# Mutations in an antibody Fv against a DUF6916 protein

The starting design is an antibody Fv modelled against a DUF6916 domain-containing protein from Burkholderiaceae. Every structure and outcome here is a computer prediction, and none has been measured.

Target: MSVLPTHDELVQLLGQVLTIETADEAALPLTQTRLTDAPAGLPMDSSYDCYLAHFELPANVRLPQDTYRFRVPDGRHWLLFVSPTRPLASGAGTLCAVIHRKKSDDQAATGLATPHA

Starting design: VH: EVQLLESGGGLVQPGGSLRLSCAASGFTFSDSEDSWVRQAPGKGLEWVSSIYSSGGSTYYADSVKGRFTISRDNSKNTLYLQMNSLRAEDTAVYYCARHEYYDDDFSDVKHVWGQGTTVTVSS VL: QAVLTQPASLSASPGASASLTCTLRSGINVGKWIIYWYQQKPGSPPQYLLRYGSESLKQQGSGVPSRFSGSKDASANAGILLISGLQSEDEADYYCMIRQSRGWVFGGGTKLTVL

Predicted complex (target, then binder):
Amino acid sequence: MSVLPTHDELVQLLGQVLTIETADEAALPLTQTRLTDAPAGLPMDSSYDCYLAHFELPANVRLPQDTYRFRVPDGRHWLLFVSPTRPLASGAGTLCAVIHRKKSDDQAATGLATPHA
Amino acid sequence: EVQLLESGGGLVQPGGSLRLSCAASGFTFSDSEDSWVRQAPGKGLEWVSSIYSSGGSTYYADSVKGRFTISRDNSKNTLYLQMNSLRAEDTAVYYCARHEYYDDDFSDVKHVWGQGTTVTVSS
Amino acid sequence: QAVLTQPASLSASPGASASLTCTLRSGINVGKWIIYWYQQKPGSPPQYLLRYGSESLKQQGSGVPSRFSGSKDASANAGILLISGLQSEDEADYYCMIRQSRGWVFGGGTKLTVL
């Protein structure tokens, strides 16, 4: 259930609208978001992949740093720890997740989301 | 509605340099993915490079890494491709493409392509 | 081995349907990928038609007629572009594309002839 997305899974979802929900069992919808970028990051060591996920929020929506549930329209979902980053030129708020996923665990793409700071 | 116009193509010798531009017209403040895609004469489409406006992240095809640099000037709404160390196999029509995200309703995603600019690399 | 394979050509009659395939390389499961489709007429730039991941992850391009649709054939590991009610102006090259973490990958293209 709390499986981290692979880098390929994120990249193919670029431009898609997802729903941000509370992380608890209630999974209450908070806002919509758009995945806008998924660049490669600096892995913690050679056994990990590292990449980011950048999300745009609707006008006048701000969310604090926290863990939220990100739900894809096809029903897939992930718990991601996100931090606000610089708003876009339009003024829209943004969120960023840093994802570290262990390479050696191929049949189980199950790694803990490790906050980078 | 956004329109894209490429420029800067021409004839150049192997080892030379060119800078392509892609001017966007139409008023939009949305986030976007901007890309260069090329097509050699009589051949299919080949992705070259992309840049994302939100973070400035850049991506390159292996065939151009180290030789080409994508950049964007958001104040001029213009995408660039600096091409160095050109080779005969870089001969192609170069298209720019923009994937626009609509912020208001999050429902529409548009892919817009320019008309292309021709780059010829020959002795 | 190519990541995406398309037949080089396909012919169909006006009014019939054409089913254009985009086969993913062994080891890449079509069920996990969103397939993008583009049309290119001679002397013109490509135009976006649609994308298809599933019925809940699909989008028709702006102004693209509903007779163009996407689907998948899981047994063939392929994305499908269906064009129904073929018209002479549908004669074009058709490309599929997927986004990978390393960039975009296009198929080789299919030339559709409407006879």

Numbering is sequential along each chain. Binder residues carry the label VH or VL, and all others belong to the target.

In CDR-H3, VH Phe106 lies against target Val17, Gln32, Thr33, Arg34 and Pro58, while VH Tyr101 rests on Gly15 and Arg34. CDR-H2 gathers around target Asp37, and VH Asp31 and VH Asp103 sit near Glu56. CDR-L1 and CDR-L3 meet the target helix bearing His7, Asp8, Val11 and Gln12, and CDR-L2 reaches the loop around Pro73. Each variant is built on and compared with the template, the best design so far.

1. VH Ser57→Thr is predicted to be deleterious. The serine, in CDR-H2, hydrogen-bonds to target Asp37. Threonine keeps a hydroxyl, but its added methyl may crowd the site or turn that hydroxyl away. The variant cannot be placed reliably on the target, so this remains an inference.

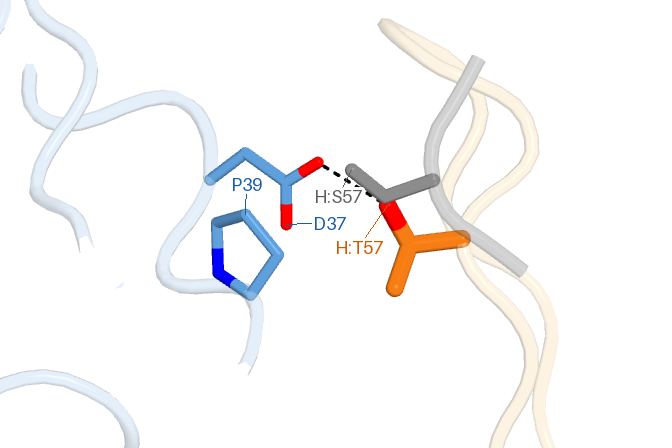
VH Ser57→Thr near target Asp37 and Pro39, with the old side chain gray, the new one orange and target residues blue. Dashes in these pictures mark polar contacts in a single prediction; the discussion ignores those that don't recur across predictions.

2. VH Gly55→Ser leaves computed binding about level. This CDR-H2 glycine has no consistent contact, whereas serine touches target Asp37 and hydrogen-bonds to it. Elsewhere, VH Phe106 loses contact with Gln32. An extra hydrogen bond need not bring a net gain, and the template keeps glycine.

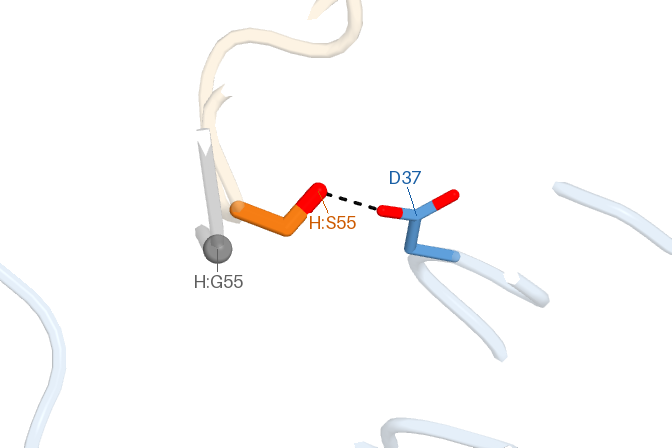
VH Gly55→Ser beside target Asp37.

3. With VL Lys32→Thr/Leu57→Asn, computed binding goes down. VL Lys32 in CDR-L1 bonds to target Gln12 through its backbone, which threonine could also do. VL Leu57 in CDR-L2 nestles against Gln16, Val72, Pro73 and Asp74, where polar asparagine may pack less well. No dependable complex emerges, and the effects of the two mutations cannot be separated.

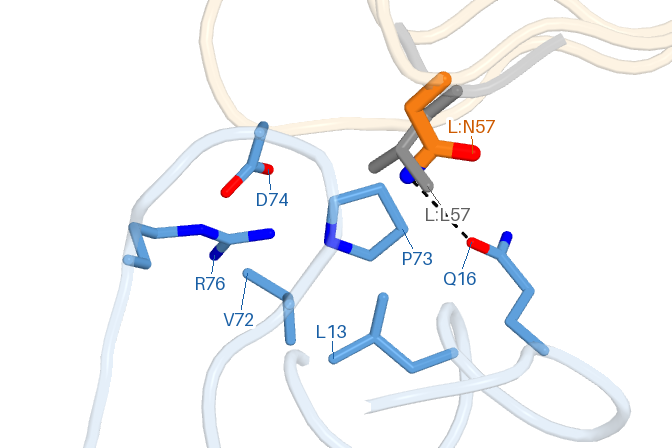
VL Leu57→Asn among target Leu13, Gln16, Val72, Pro73, Asp74 and Arg76.

4. VH Asp103→Lys/VL Arg99→Ser is predicted to be strongly deleterious. Lysine removes a negative charge in CDR-H3 near target Glu56, which looks attractive in principle. Serine, however, is probably too short to replace VL Arg99 in CDR-L3, which leans on Val11 and hydrogen-bonds to the Leu14 backbone. The variant's placement is uncertain, and either mutation could be responsible.

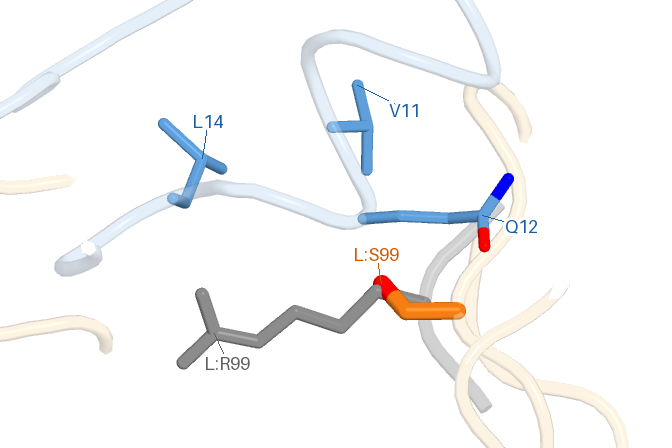
VL Arg99→Ser with target Val11, Gln12 and Leu14.

5. VL Ser101→Gly sends computed binding sharply down. This CDR-L3 serine touches target His7 and hydrogen-bonds to Asp8 through both side chain and backbone. Glycine lacks the hydroxyl and may also loosen the loop, though there is no trustworthy structure to show it.

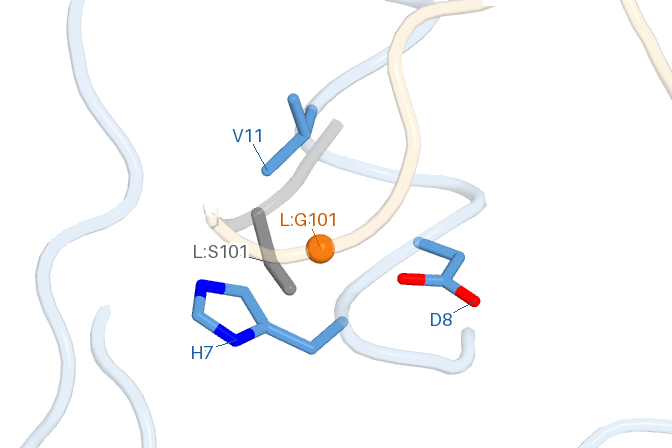
VL Ser101→Gly near target His7, Asp8 and Val11.

6. VH Asp31→Ser is predicted to be beneficial. The CDR-H1 aspartate touches target Leu88 but holds a negative charge close to Glu56. Serine hydrogen-bonds to that glutamate instead. Trading repulsion for a polar partnership plausibly outweighs losing both the Leu88 contact and a backbone hydrogen bond from VH Phe106 to Arg34. This variant becomes the template.

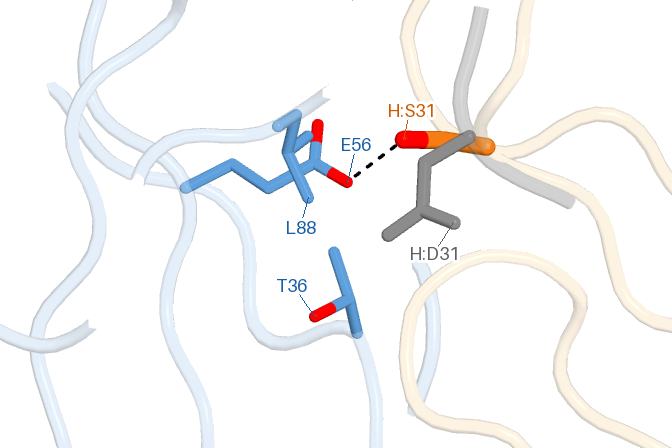
VH Asp31→Ser with target Thr36, Glu56 and Leu88.

7. For VL Ser101→Trp, the prediction is strongly deleterious, and the complex has no reliable arrangement. The large indole probably cannot fit where serine meets target His7 and Asp8, nor copy its hydrogen bonding. Together with the glycine result, this suggests a preference for a small polar side chain.

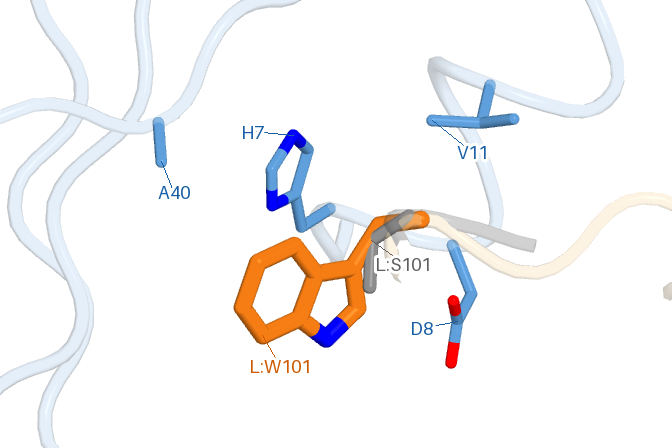
VL Ser101→Trp near target His7, Asp8, Val11 and Ala40.

8. VH Ser31→Tyr takes computed binding far down. Tyrosine keeps the hydrogen bond to target Glu56 and adds packing against Thr36 and Glu56. VH Tyr102 gains a backbone bond to Arg34 and VL Ile34 gains packing on Gln12, while VL Arg99 leaves Val11. These contacts do not explain so large a drop; the ring may be awkward to accommodate.

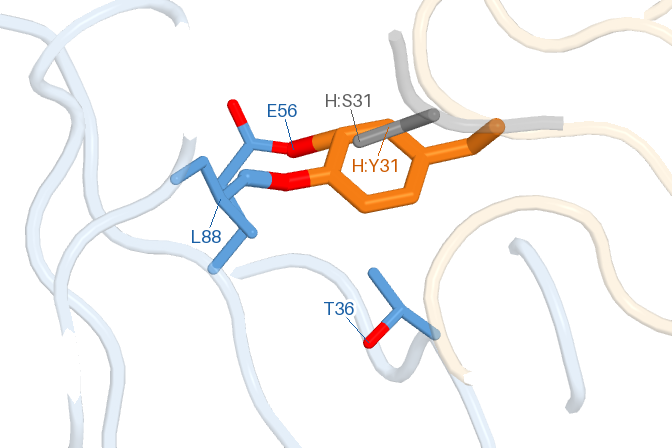
VH Ser31→Tyr beside target Thr36, Glu56 and Leu88.

9. VH Tyr52→Ile/VL Trp33→Lys is predicted to be strongly beneficial. In CDR-H2, isoleucine rests on target Asp37 as tyrosine does. In CDR-L1, tryptophan lies against Asp8 and Gln12, whereas lysine keeps the Gln12 contact and forms a salt bridge with Asp8. Nearby, VL Arg99 exchanges its Val11 contact and Leu14 hydrogen bond for packing on Leu14 and a backbone bond to Gln12. VL Lys32 loses its own bond to Gln12, and VL Ser56 reaches Asp74. The new charge pair is a plausible cause, but neither mutation is tested alone. Both enter the template.

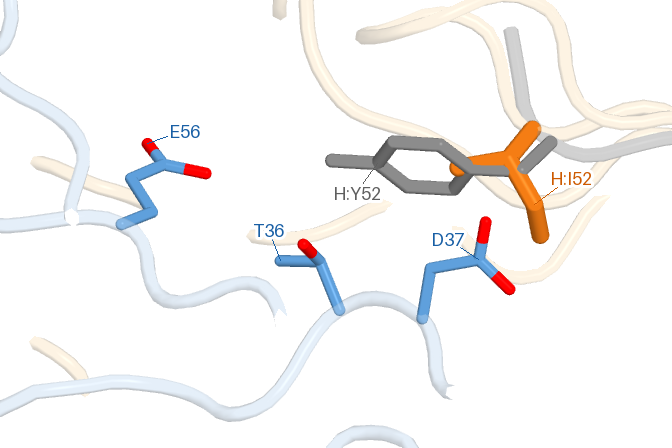
VH Tyr52→Ile with target Thr36, Asp37 and Glu56.

10. VL Arg102→His is predicted to be neutral. The CDR-L3 arginine has no lasting contact, while histidine touches target Val11 and Ala38 and hydrogen-bonds to the Ala38 backbone. Bonds also appear from VH Asp103 to Ser90 and from the VH Ser107 backbone to Arg34, and VL Arg99 regains Val11. The contacts leave the lack of gain unexplained, and the template is unchanged.

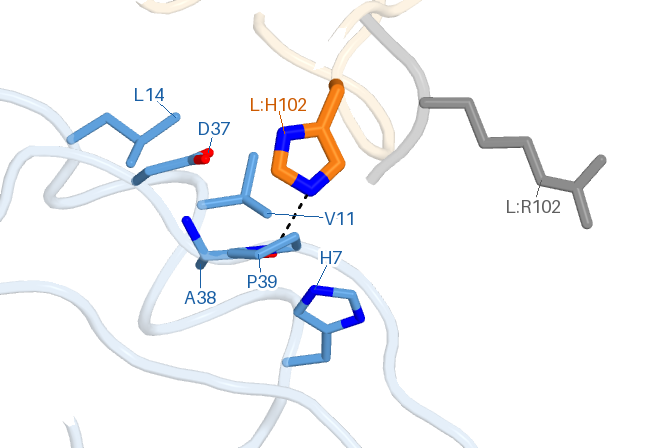
VL Arg102→His among target His7, Val11, Leu14, Asp37, Ala38 and Pro39.

11. With VH Gly55→Thr, computed binding goes up. Where glycine offers no side chain, threonine touches and hydrogen-bonds to target Asp37, as serine does in variant 2. It also reaches His54, and VH Asp103 gains a bond to Ser90. The extra methyl may supply packing that serine lacks, although the two are tested on different templates. Threonine is carried forward.

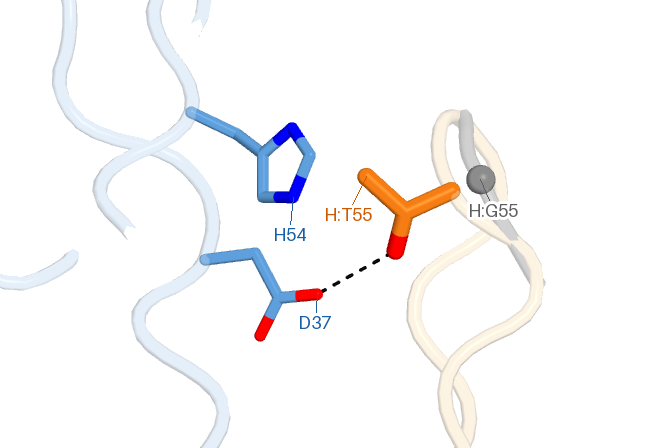
VH Gly55→Thr beside target Asp37 and His54.

12. VH Ser31→Lys is deleterious in the prediction. Lysine replaces serine's hydrogen bond with a salt bridge to target Glu56 and lies along Glu56 and Leu88. VH Ser107 gains a backbone bond to Arg34, but VH Asp103 loses its bond to Ser90. As with tyrosine, the cost of fitting a larger side chain may exceed the value of its contacts, even with complementary charge.

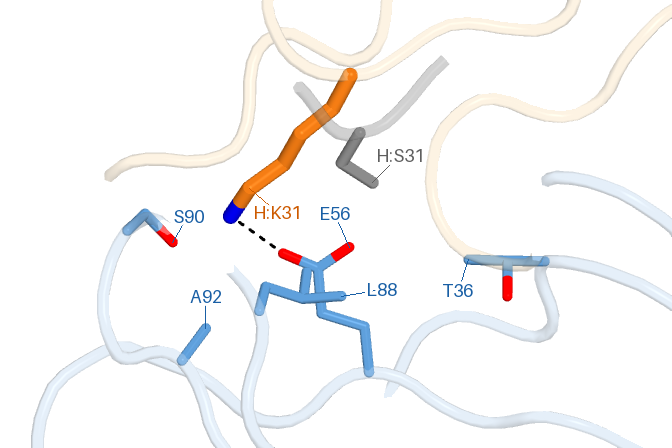
VH Ser31→Lys near target Thr36, Glu56, Leu88, Ser90 and Ala92.

13. VL Leu57→Gln brings computed binding down. Glutamine hydrogen-bonds to target Gln16 and still touches Asp74, but gives up leucine's contacts with Val72 and Pro73. VL Lys33 also slips off Gln12. Nonpolar packing seems more valuable here than a hydrogen bond, which would fit the asparagine in variant 3 too.

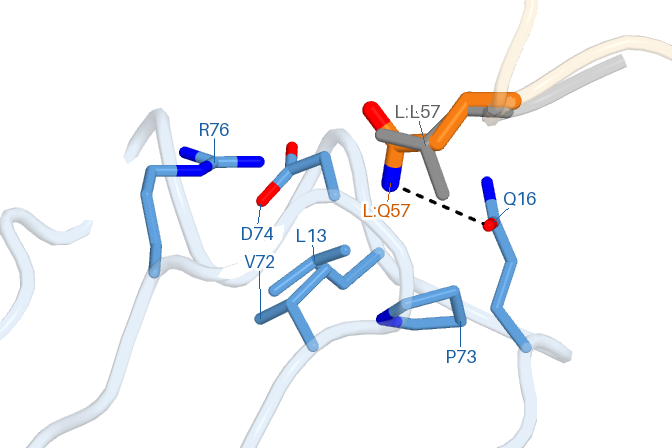
VL Leu57→Gln among target Leu13, Gln16, Val72, Pro73, Asp74 and Arg76.

14. VH Tyr102→Glu makes little difference to computed binding. Either side chain at this CDR-H3 position only grazes target Arg34, so glutamate gains no salt bridge, though VH Phe29 picks up a contact with Ser90. The position appears peripheral, and the template keeps tyrosine.

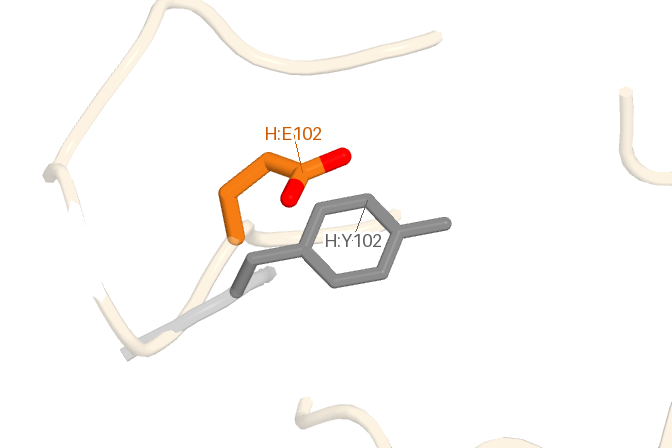
VH Tyr102→Glu, with no target residue near enough to draw.

15. VH Asp103→Thr is predicted to be neutral. Aspartate sits near the like charge of target Glu56, but also hydrogen-bonds to Ser90 and touches Ala92. Threonine merely brushes Glu56 and Pro58. Elsewhere, VH Ser54 meets Leu88, VH Val109 meets Gly15, and the VH Ser107 backbone bonds to Arg34. Gains and losses may cancel, and aspartate stays.

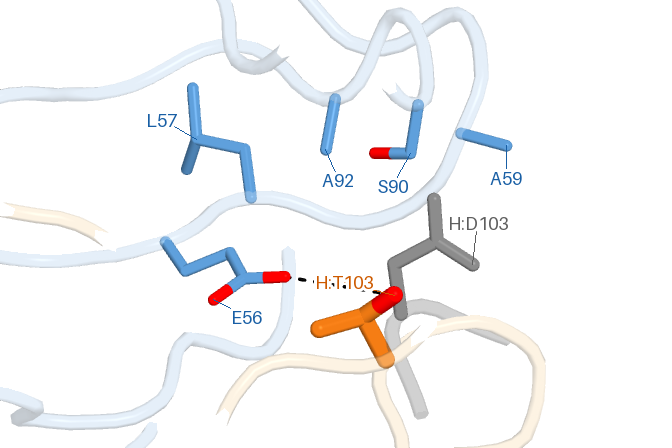
VH Asp103→Thr with target Glu56, Leu57, Ala59, Ser90 and Ala92.

The best design overall is variant 11, which combines VH Asp31→Ser/Tyr52→Ile/Gly55→Thr with VL Trp33→Lys. Its computed binding is far above that of the start, and its interface is modelled with confidence.

Final design: VH: EVQLLESGGGLVQPGGSLRLSCAASGFTFSSSEDSWVRQAPGKGLEWVSSIISSTGSTYYADSVKGRFTISRDNSKNTLYLQMNSLRAEDTAVYYCARHEYYDDDFSDVKHVWGQGTTVTVSS VL: QAVLTQPASLSASPGASASLTCTLRSGINVGKKIIYWYQQKPGSPPQYLLRYGSESLKQQGSGVPSRFSGSKDASANAGILLISGLQSEDEADYYCMIRQSRGWVFGGGTKLTVL

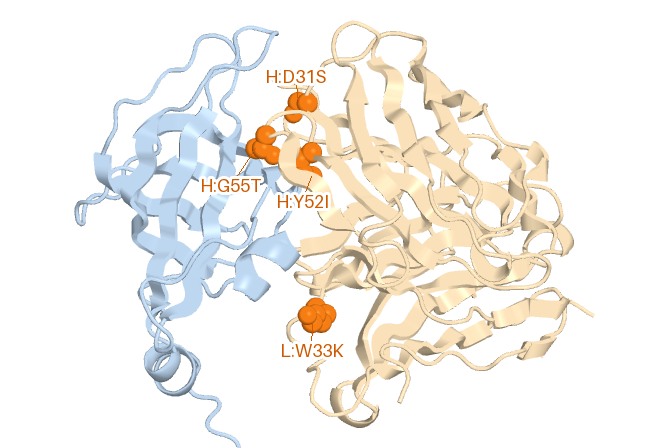
The final complex, with the target pale blue, the binder pale orange and the side chains that differ from the start as orange spheres.

The predictions favor a binder that meets this target's acidic residues with partners of suitable size. Target Asp37 takes hydrogen bonds from VH Thr55, VH Ser57 and VH Tyr59, with VH Ile52 packed alongside and VH Thr55 extending to His54. Glu56 is best served by a small, uncharged serine at VH 31. Asp8 pairs with VL Lys33, whose predicted benefit is seen only together with VH Ile52.

Nonpolar packing supports these polar contacts. Leucine is favored at VL 57, against target Val72 and Pro73. The aromatic VH Tyr101 and VH Phe106 cover the surface around Arg34, although neither is varied. VL Ile34 and VL Arg99 hold Gln12 through their backbones. Serine is also favored at VL 101, even though it is not among the final modelled contacts.

The predictions argue against acidic or large side chains at VH 31, threonine at VH 57, polar amides at VL 57, glycine or tryptophan at VL 101, and the pairing of VH Lys103 with VL Ser99. VH 102, VH 103 and VL 102 each tolerate the single mutation tried. Added hydrogen bonds and salt bridges do not reliably raise computed binding, so each is best judged alongside the fit of its side chain and the contacts it displaces.